A small protein meeting this site on Secundilactobacillus acetyl-CoA carboxylase faces a mixed chemical problem. Aromatic and aliphatic side chains on the target's strands and loops lie beside charged ones, so a binder must cover greasy surface without leaving buried charges unpaired. The binder here is an 80-residue minibinder.

Target sequence: MLAETKALKTQYDHYFLREYRFRYWLLVVDNHFFDRYYFFLEKQKQGTQLLHSHELLALEHDPEKYQRVLAELKQFSKLRIQYRNTHQLVHPTKDIKNDRVHGHG

Starting binder: SSNILPPAEVQTIIKELKKPGKTDPEKGKVARIIKEAMETGDFRKAIGQLKRILKTAKDKMLRDILKHVIAYFEHEARQQ

Co-folded model of the target and the binder:
Amino acid sequence: MLAETKALKTQYDHYFLREYRFRYWLLVVDNHFFDRYYFFLEKQKQGTQLLHSHELLALEHDPEKYQRVLAELKQFSKLRIQYRNTHQLVHPTKDIKNDRVHGHG
Amino acid sequence: SSNILPPAEVQTIIKELKKPGKTDPEKGKVARIIKEAMETGDFRKAIGQLKRILKTAKDKMLRDILKHVIAYFEHEARQQ
Repeated sequence: MLAETKALKTQYDHYFLREYRFRYWLLVVDNHFFDRYYFFLEKQKQGTQLLHSHELLALEHDPEKYQRVLAELKQFSKLRIQYRNTHQLVHPTKDIKNDRVHGHG
Repeated sequence: SSNILPPAEVQTIIKELKKPGKTDPEKGKVARIIKEAMETGDFRKAIGQLKRILKTAKDKMLRDILKHVIAYFEHEARQQ
């Protein structure tokens, strides 16, 4: 297990408390502002719009390391993984259909 | 209207612009303006402040962030 994945798992175990009436999923953001991948634990209390985002890891853009961290994450978590890309947010007229923030289906 | 900057990305922007070892006071000022707007809901005040900074900002990353945050805050202000 990579050192980066160990750090991710430490934060994951800290925040993934399986609280009553909370829904949990993972979020991976390809962030072009800072040229990094950001991993979050998302949690939302059922029946509300109360959303909590807990950063688990900030990872430099390294394709091989990213793929390995992602593979190792999937070994210890069965949560659904949502993917987002902030590059699409810089094109308001082009990116009107890629609203993953609301795609909890 | 669906190009709104999501909360996780806003959290990242505030964190990264305040990151320890950063001595750029302009980035710190931007982070404070964004954080205050999120805490108070006074997006119109923040829009004015950020637009003034954007007029003279030279850093490409900072200019890109400012444009997106201003657009997000303009959207939020319209919902009020």

Every structure and binding effect described here, however believable, is computed rather than measured. Each variant is built from the current lead, initially the starting binder, and compared with it.

Q: What does p.Asn3Ile/p.Met61His/p.Ile65Trp do to the starting binder?

A: The modelled interface deteriorates sharply, and the variant is dropped. In helix 4, Met61 and Ile65 both rest against target Phe33 and Phe34. None of the replacements keeps a lasting contact, and the binder docks differently. Losing aliphatic cover for those rings is a plausible cause, though the replacements are not tested separately.

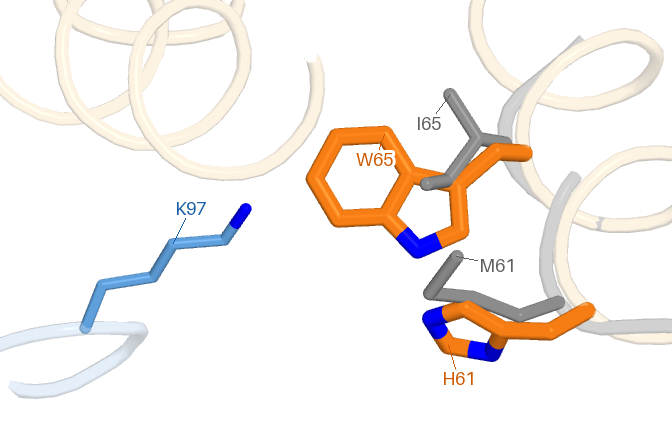
Positions of p.Met61His/p.Ile65Trp with target Lys97, the old binder overlaid on the new pose; old side chains are gray, new ones orange and target residues blue. In every panel, a dashed line is a polar contact in that particular model; the text goes by what most predictions agree on, which may be fewer bonds.

Q: How does p.Pro6Leu/p.Lys29Arg/p.Glu76Lys fare?

A: It causes a large deterioration in the modelled interface. Pro6, in the binder's N-terminal loop, originally touches target Arg84 and Leu89, while Lys29 in helix 2 and Glu76 in helix 4 have no regular partner on the target. The variant cannot be placed reliably, leaving the responsible replacement unclear.

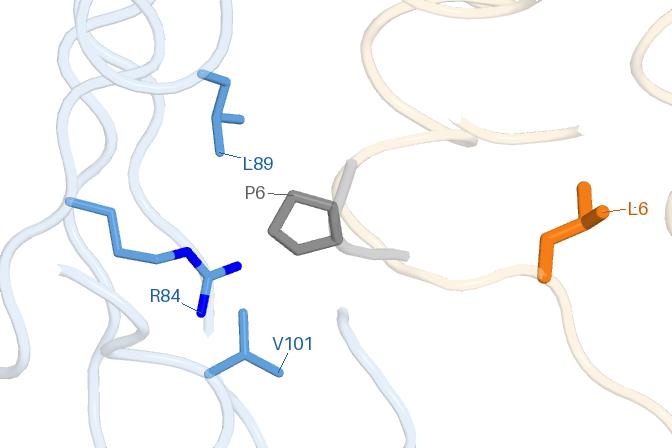
The p.Pro6Leu replacement, overlaid on the earlier pose, with target Arg84, Leu89 and Val101.

Q: What about p.Lys29Arg alone?

A: The modelled interface again deteriorates severely, with no dependable docking. Arginine preserves the positive charge at a position outside the interface, so the contacts offer no explanation.

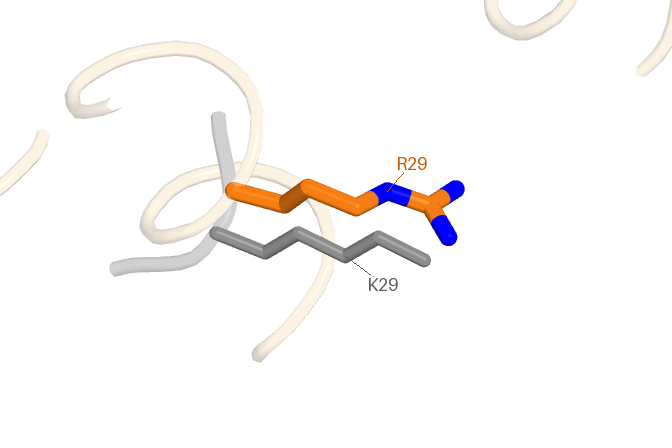
The p.Lys29Arg replacement, with no target residue near enough to draw.

Q: What follows from p.Thr12Val in helix 1?

A: A steep deterioration of the modelled interface follows. Binder Thr12 lies against target Phe34 and Tyr38. Valine swaps its hydroxyl for a methyl, which would ordinarily suit aromatic neighbours, yet the variant's placement is uncertain. The known contacts do not account for this.

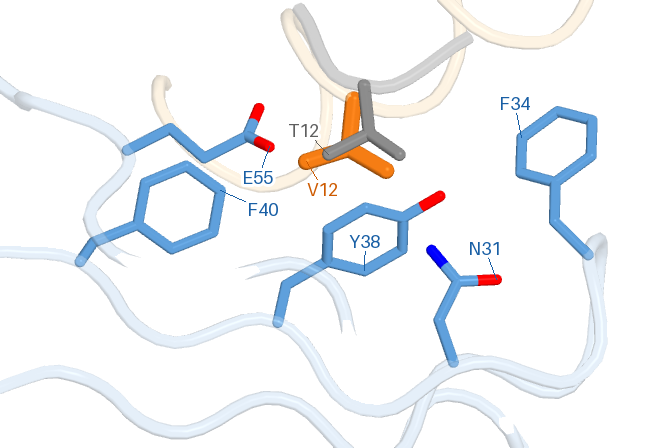
The p.Thr12Val replacement among target Asn31, Phe34, Tyr38, Phe40 and Glu55.

Q: What is the effect of p.Ser2Gln, near the N-terminus?

A: The modelled interface deteriorates greatly, and the starting binder remains the current lead. Its Ser2 has no persistent hold on the target, so there is no obvious contact to lose. Why a longer polar side chain leaves the docking uncertain is unexplained.

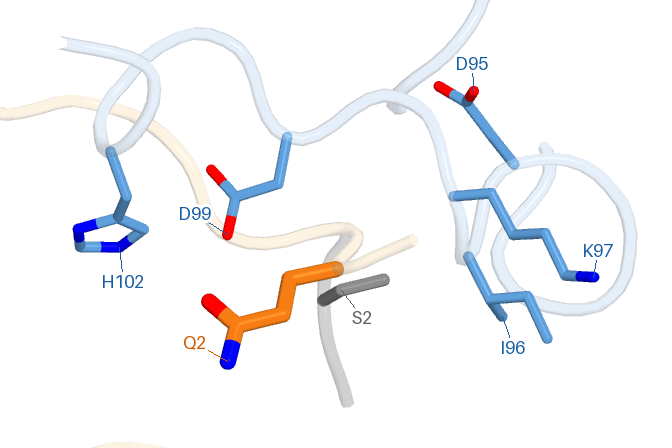
The p.Ser2Gln replacement, overlaid on the earlier pose, with target Asp95, Lys97, Asp99 and His102.

Q: What does p.Pro6Leu do by itself?

A: The modelled interface improves, and this variant becomes the current lead. Leu6 keeps proline's contact with target Arg84 and exchanges target Leu89 for Leu27. As the binder repositions, its Leu5 takes up target Leu89, and the backbone of its Ile4 hydrogen-bonds to target Arg84. Leucine offers greater hydrophobic reach and frees the backbone from proline's ring, which probably helps the whole loop settle.

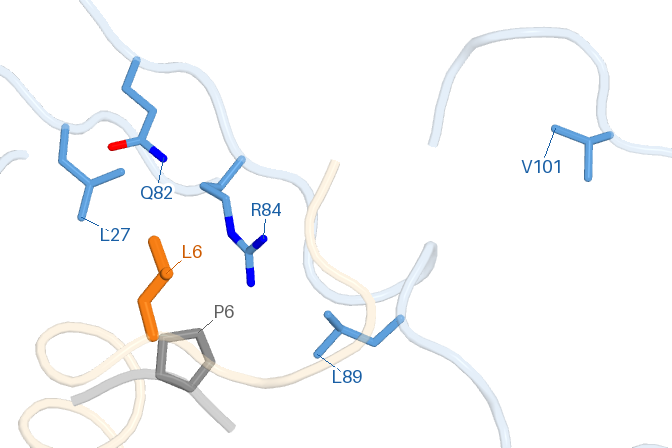
The p.Pro6Leu replacement with target Leu27, Gln82, Arg84, Leu89 and Val101.

Q: With Leu6 in place, how does p.Ser2Asp/p.Asp64Ser/p.His68Trp compare?

A: Here the modelled interface deteriorates heavily. Binder Asp2 loses serine's glancing contact with target Arg84 and Leu89. In helix 4, Ser64 still meets target Phe33 but lacks aspartate's hydrogen bond to target His32, while Trp68 touches target Phe33 and Leu89 as histidine does. The binder moves, bringing its Ile13 onto target Phe33 but undoing the contacts newly won by its residues 4 to 6. That loosened loop may explain the cost.

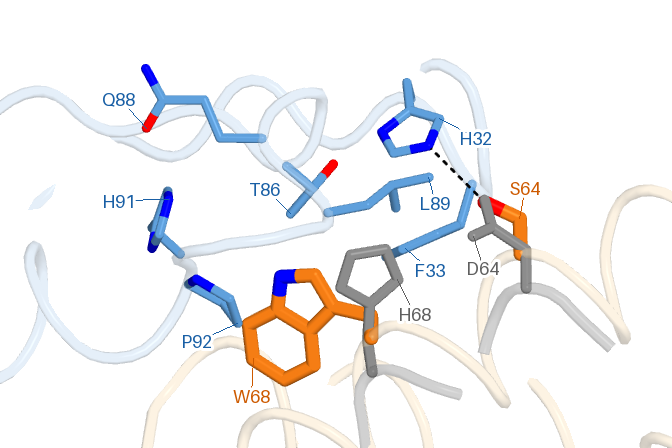
The p.Asp64Ser/p.His68Trp replacements with target His32, Phe33, Thr86, Leu89 and His91.

Q: And p.Ser2Asp without its companions?

A: The modelled interface holds roughly level, so the current lead stays. Binder Asp2 again sits free of the target, and binder Glu9 loses touch with target Thr86, at little apparent cost. The previous deterioration therefore seems to require at least one of the helix 4 replacements.

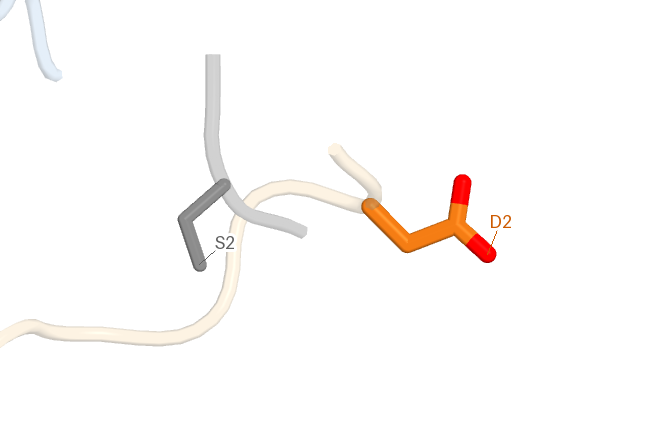
The p.Ser2Asp replacement, the old binder overlaid on the new pose, with no target residue within drawing range.

Q: What happens with p.Ser2Asn?

A: The modelled interface is essentially unchanged, and serine is kept. Binder Asn2 forms a hydrogen bond to target Arg84, which serine only brushes. A bond at an exposed chain end competes with water, which may be why it adds so little.

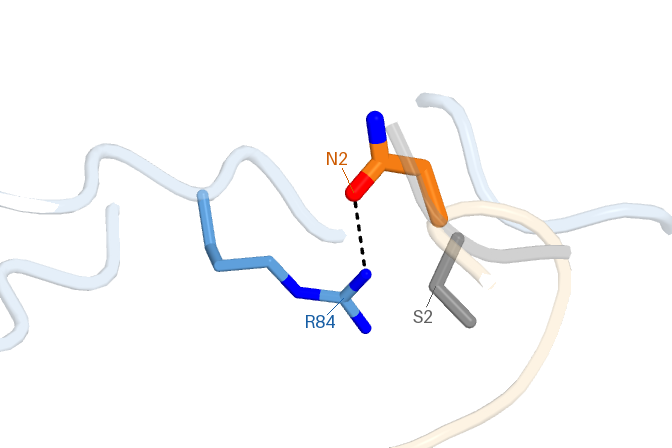
The p.Ser2Asn replacement beside target Arg84.

Q: How does the N-terminal loop respond to p.Leu5Tyr?

A: The modelled interface deteriorates drastically. Binder Leu5 makes a hydrophobic contact with target Leu89, whereas the tyrosine variant has no trustworthy placement. A broad, rigid ring may fit poorly where a branched aliphatic side chain sits.

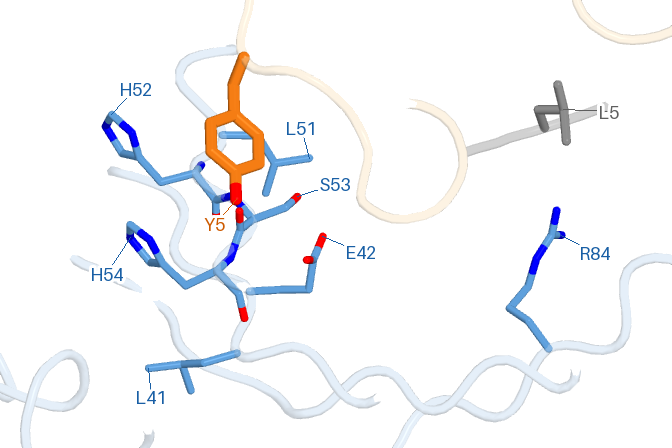
The p.Leu5Tyr replacement, overlaid on the earlier pose, with target Glu42, Leu51, Ser53 and Arg84.

Q: What comes of p.Thr12Val/p.Pro20Met/p.His68Asn?

A: The modelled interface improves, and all these replacements join Leu6 in the current lead. Binder Val12 adds target Phe40 to its neighbours Phe34 and Tyr38. In helix 1, Met20 reaches target Phe34, which proline does not. Asn68 retains histidine's contacts with target Phe33 and Leu89 and hydrogen-bonds to the backbone of the latter.

Elsewhere, binder Leu5 gains target Phe33, while binder Glu9 and Glu16 lose packing against target Thr86 and Tyr38, respectively. Fuller aromatic cover and the new bond could both help, but this variant cannot divide the credit. It does show that Val12 is tolerated in this setting.

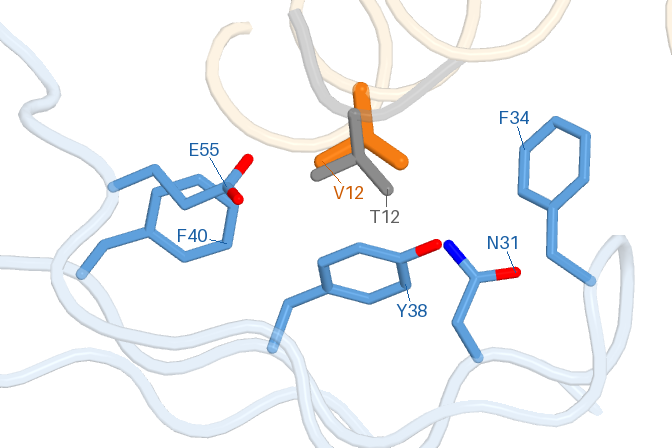
The p.Thr12Val replacement with target Asn31, Phe34, Tyr38, Phe40 and Glu55.

Q: What does a larger side chain do in p.Val12Phe?

A: It makes the modelled interface deteriorate substantially. Binder Phe12 keeps valine's aromatic partners and also reaches target Glu55. However, binder Ala8 loses target Phe40, and binder Glu16 loses its hydrogen bond to target Tyr38. The ring seems to wedge away the helix turns on either side.

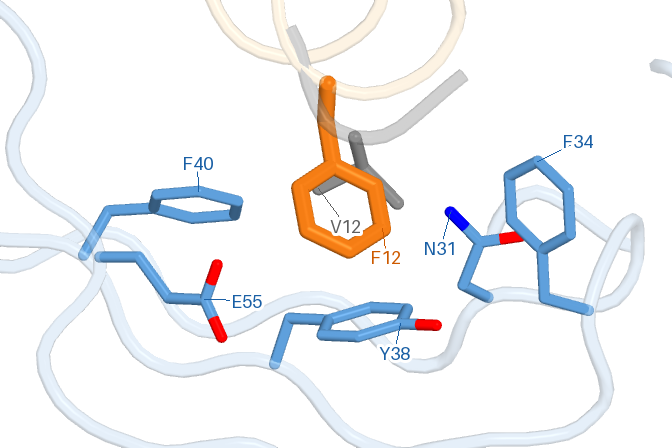
The p.Val12Phe replacement among target Asn31, Phe34, Tyr38, Phe40 and Glu55.

Q: Where does p.Leu5Phe/p.Lys15Arg/p.Asn68Asp leave the design?

A: The modelled interface deteriorates by a wide margin. Binder Phe5 leaves target Phe33 and Leu89 for Leu51. Arg15, in helix 1, preserves lysine's salt bridge to target Glu55. Asp68 keeps target Phe33 but loses target Leu89 and the backbone bond, consistent with a carboxylate being unable to donate a hydrogen bond.

As the binder slides, its Ile13 and Tyr72 pick up target Phe33 and Leu89, respectively, but its Ile4 and Leu6 lose their hold. Positions 5 and 68 are the likelier causes, though neither is isolated.

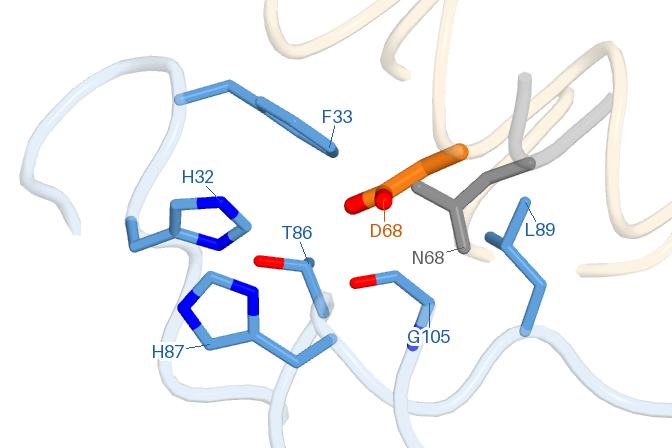
The p.Asn68Asp replacement with target His32, Phe33, Thr86, His87 and Leu89.

Q: What is the result of p.Pro7Ala/p.Glu9Gln/p.Asp64Ile?

A: The modelled interface deteriorates, though less steeply. In helix 1, Ala7 gives up proline's contact with target Leu51, and neutral Gln9 keeps target Val29 but loses the packing and salt bridge with target Arg84. Binder Ile64 adds target Val90 to its contact with Phe33, apparently too little to compensate.

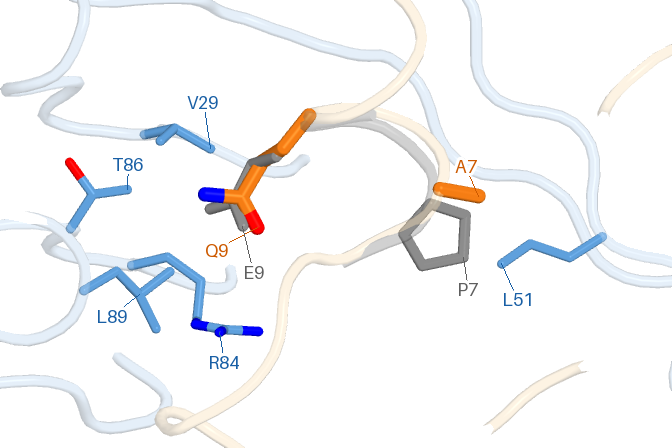
The p.Pro7Ala/p.Glu9Gln replacements with target Val29, Leu51, Arg84, Thr86 and Leu89.

Q: How does p.Asn3Phe in the loop compare?

A: The modelled interface stays much the same, and the replacement is not kept. Binder Asn3 grazes target Gln88, Leu89 and His102, while phenylalanine lies more firmly against Gln88 and Leu89. Extra packing at this edge seems to count for little.

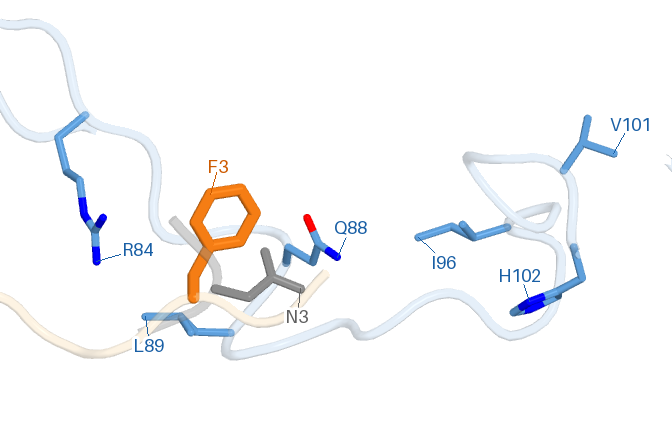
The p.Asn3Phe replacement with target Arg84, Gln88, Leu89 and His102.

Q: What if threonine returns, in p.Val12Thr?

A: There is no appreciable change in the modelled interface, and valine stays. Binder Thr12 loses target Phe40 but holds Phe34 and Tyr38. Either small, branched residue serves here, suggesting that the earlier gain owes more to binder Met20, Asn68 or both.

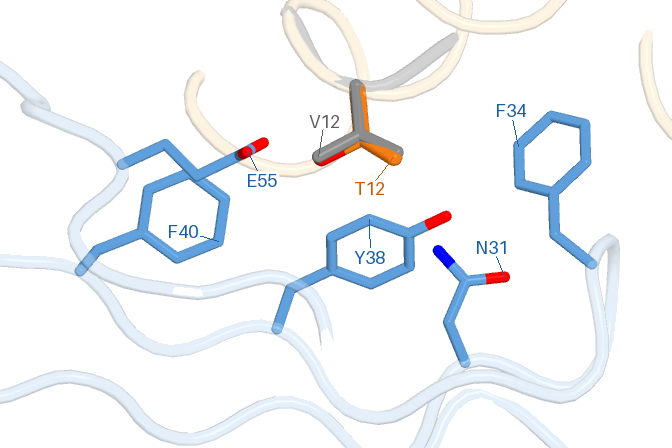
The p.Val12Thr replacement among target Asn31, Phe34, Tyr38, Phe40 and Glu55.

Q: How does p.Ser2Asn behave on the current lead?

A: Once more the modelled interface is about the same, and serine remains. Binder Asn2 now only skims target Arg84, so its earlier hydrogen bond looks like an incidental contact.

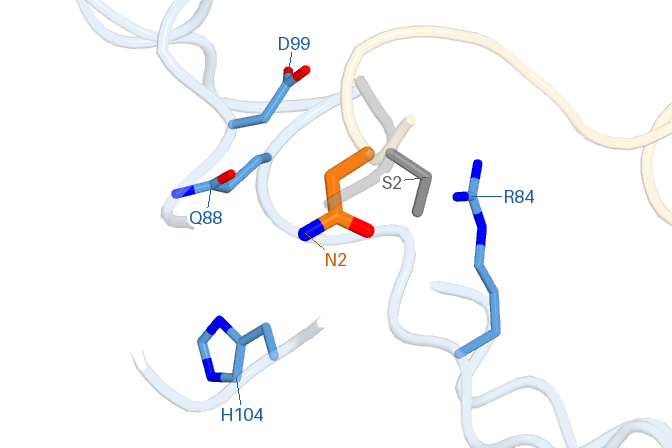
The p.Ser2Asn replacement with target Arg84, Gln88, Asp99 and His104.

Q: What does p.Lys15Val do in helix 1?

A: The modelled interface deteriorates profoundly. Binder Val15 touches target Tyr38, Phe40 and Glu55, but cannot form lysine's salt bridge with that glutamate, and the binder adopts another pose. The charge pair probably helps position the helix in a way that added hydrophobic contact cannot.

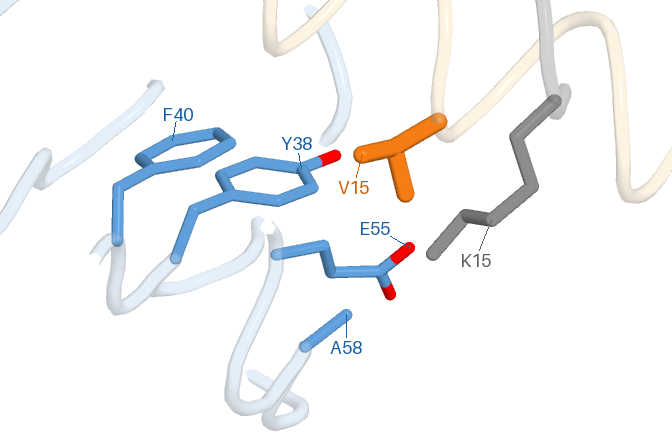
The p.Lys15Val replacement with target Tyr38, Phe40, Glu55 and Ala58.

The best design overall carries p.Pro6Leu/p.Thr12Val/p.Pro20Met/p.His68Asn. Its modelled interface is greatly improved over the start and is predicted with confidence.

Final binder: SSNILLPAEVQVIIKELKKMGKTDPEKGKVARIIKEAMETGDFRKAIGQLKRILKTAKDKMLRDILKNVIAYFEHEARQQ

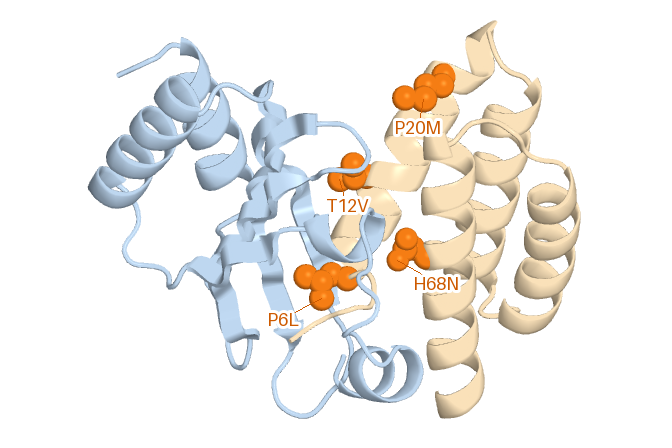
The whole final complex, with the target pale blue, the binder pale orange and side chains that differ from the start as orange spheres.

The predictions favor aliphatic cover for the target's Phe33 and Phe34, supplied between them by binder Leu5, Ile13, Met20, Met61 and Ile65. In the binder's loop, Leu6 is the only replacement that helps by itself, reaching target Leu27 while the Ile4 backbone bonds to target Arg84. Helix 1 is best served by Pro7 against target Leu51, little Ala8 against target Phe40, and valine or threonine at position 12.

Around this core, the models favor complementary charges: binder Glu9 with target Arg84, Lys15 with target Glu55, and Glu16 with target Arg36. Binder Gln11 and Asn68 add neutral hydrogen bonds to the target backbone at Ser53 and Leu89. The predictions argue against aromatic rings at binder positions 5 and 12 and against losing the positive charge at 15. Less certainly, since the evidence comes from combined replacements, they discourage tryptophan at 65 or 68, aspartate at 68 and neutralizing Glu9. Extra contacts at binder positions 2 and 3 bring no predicted gain.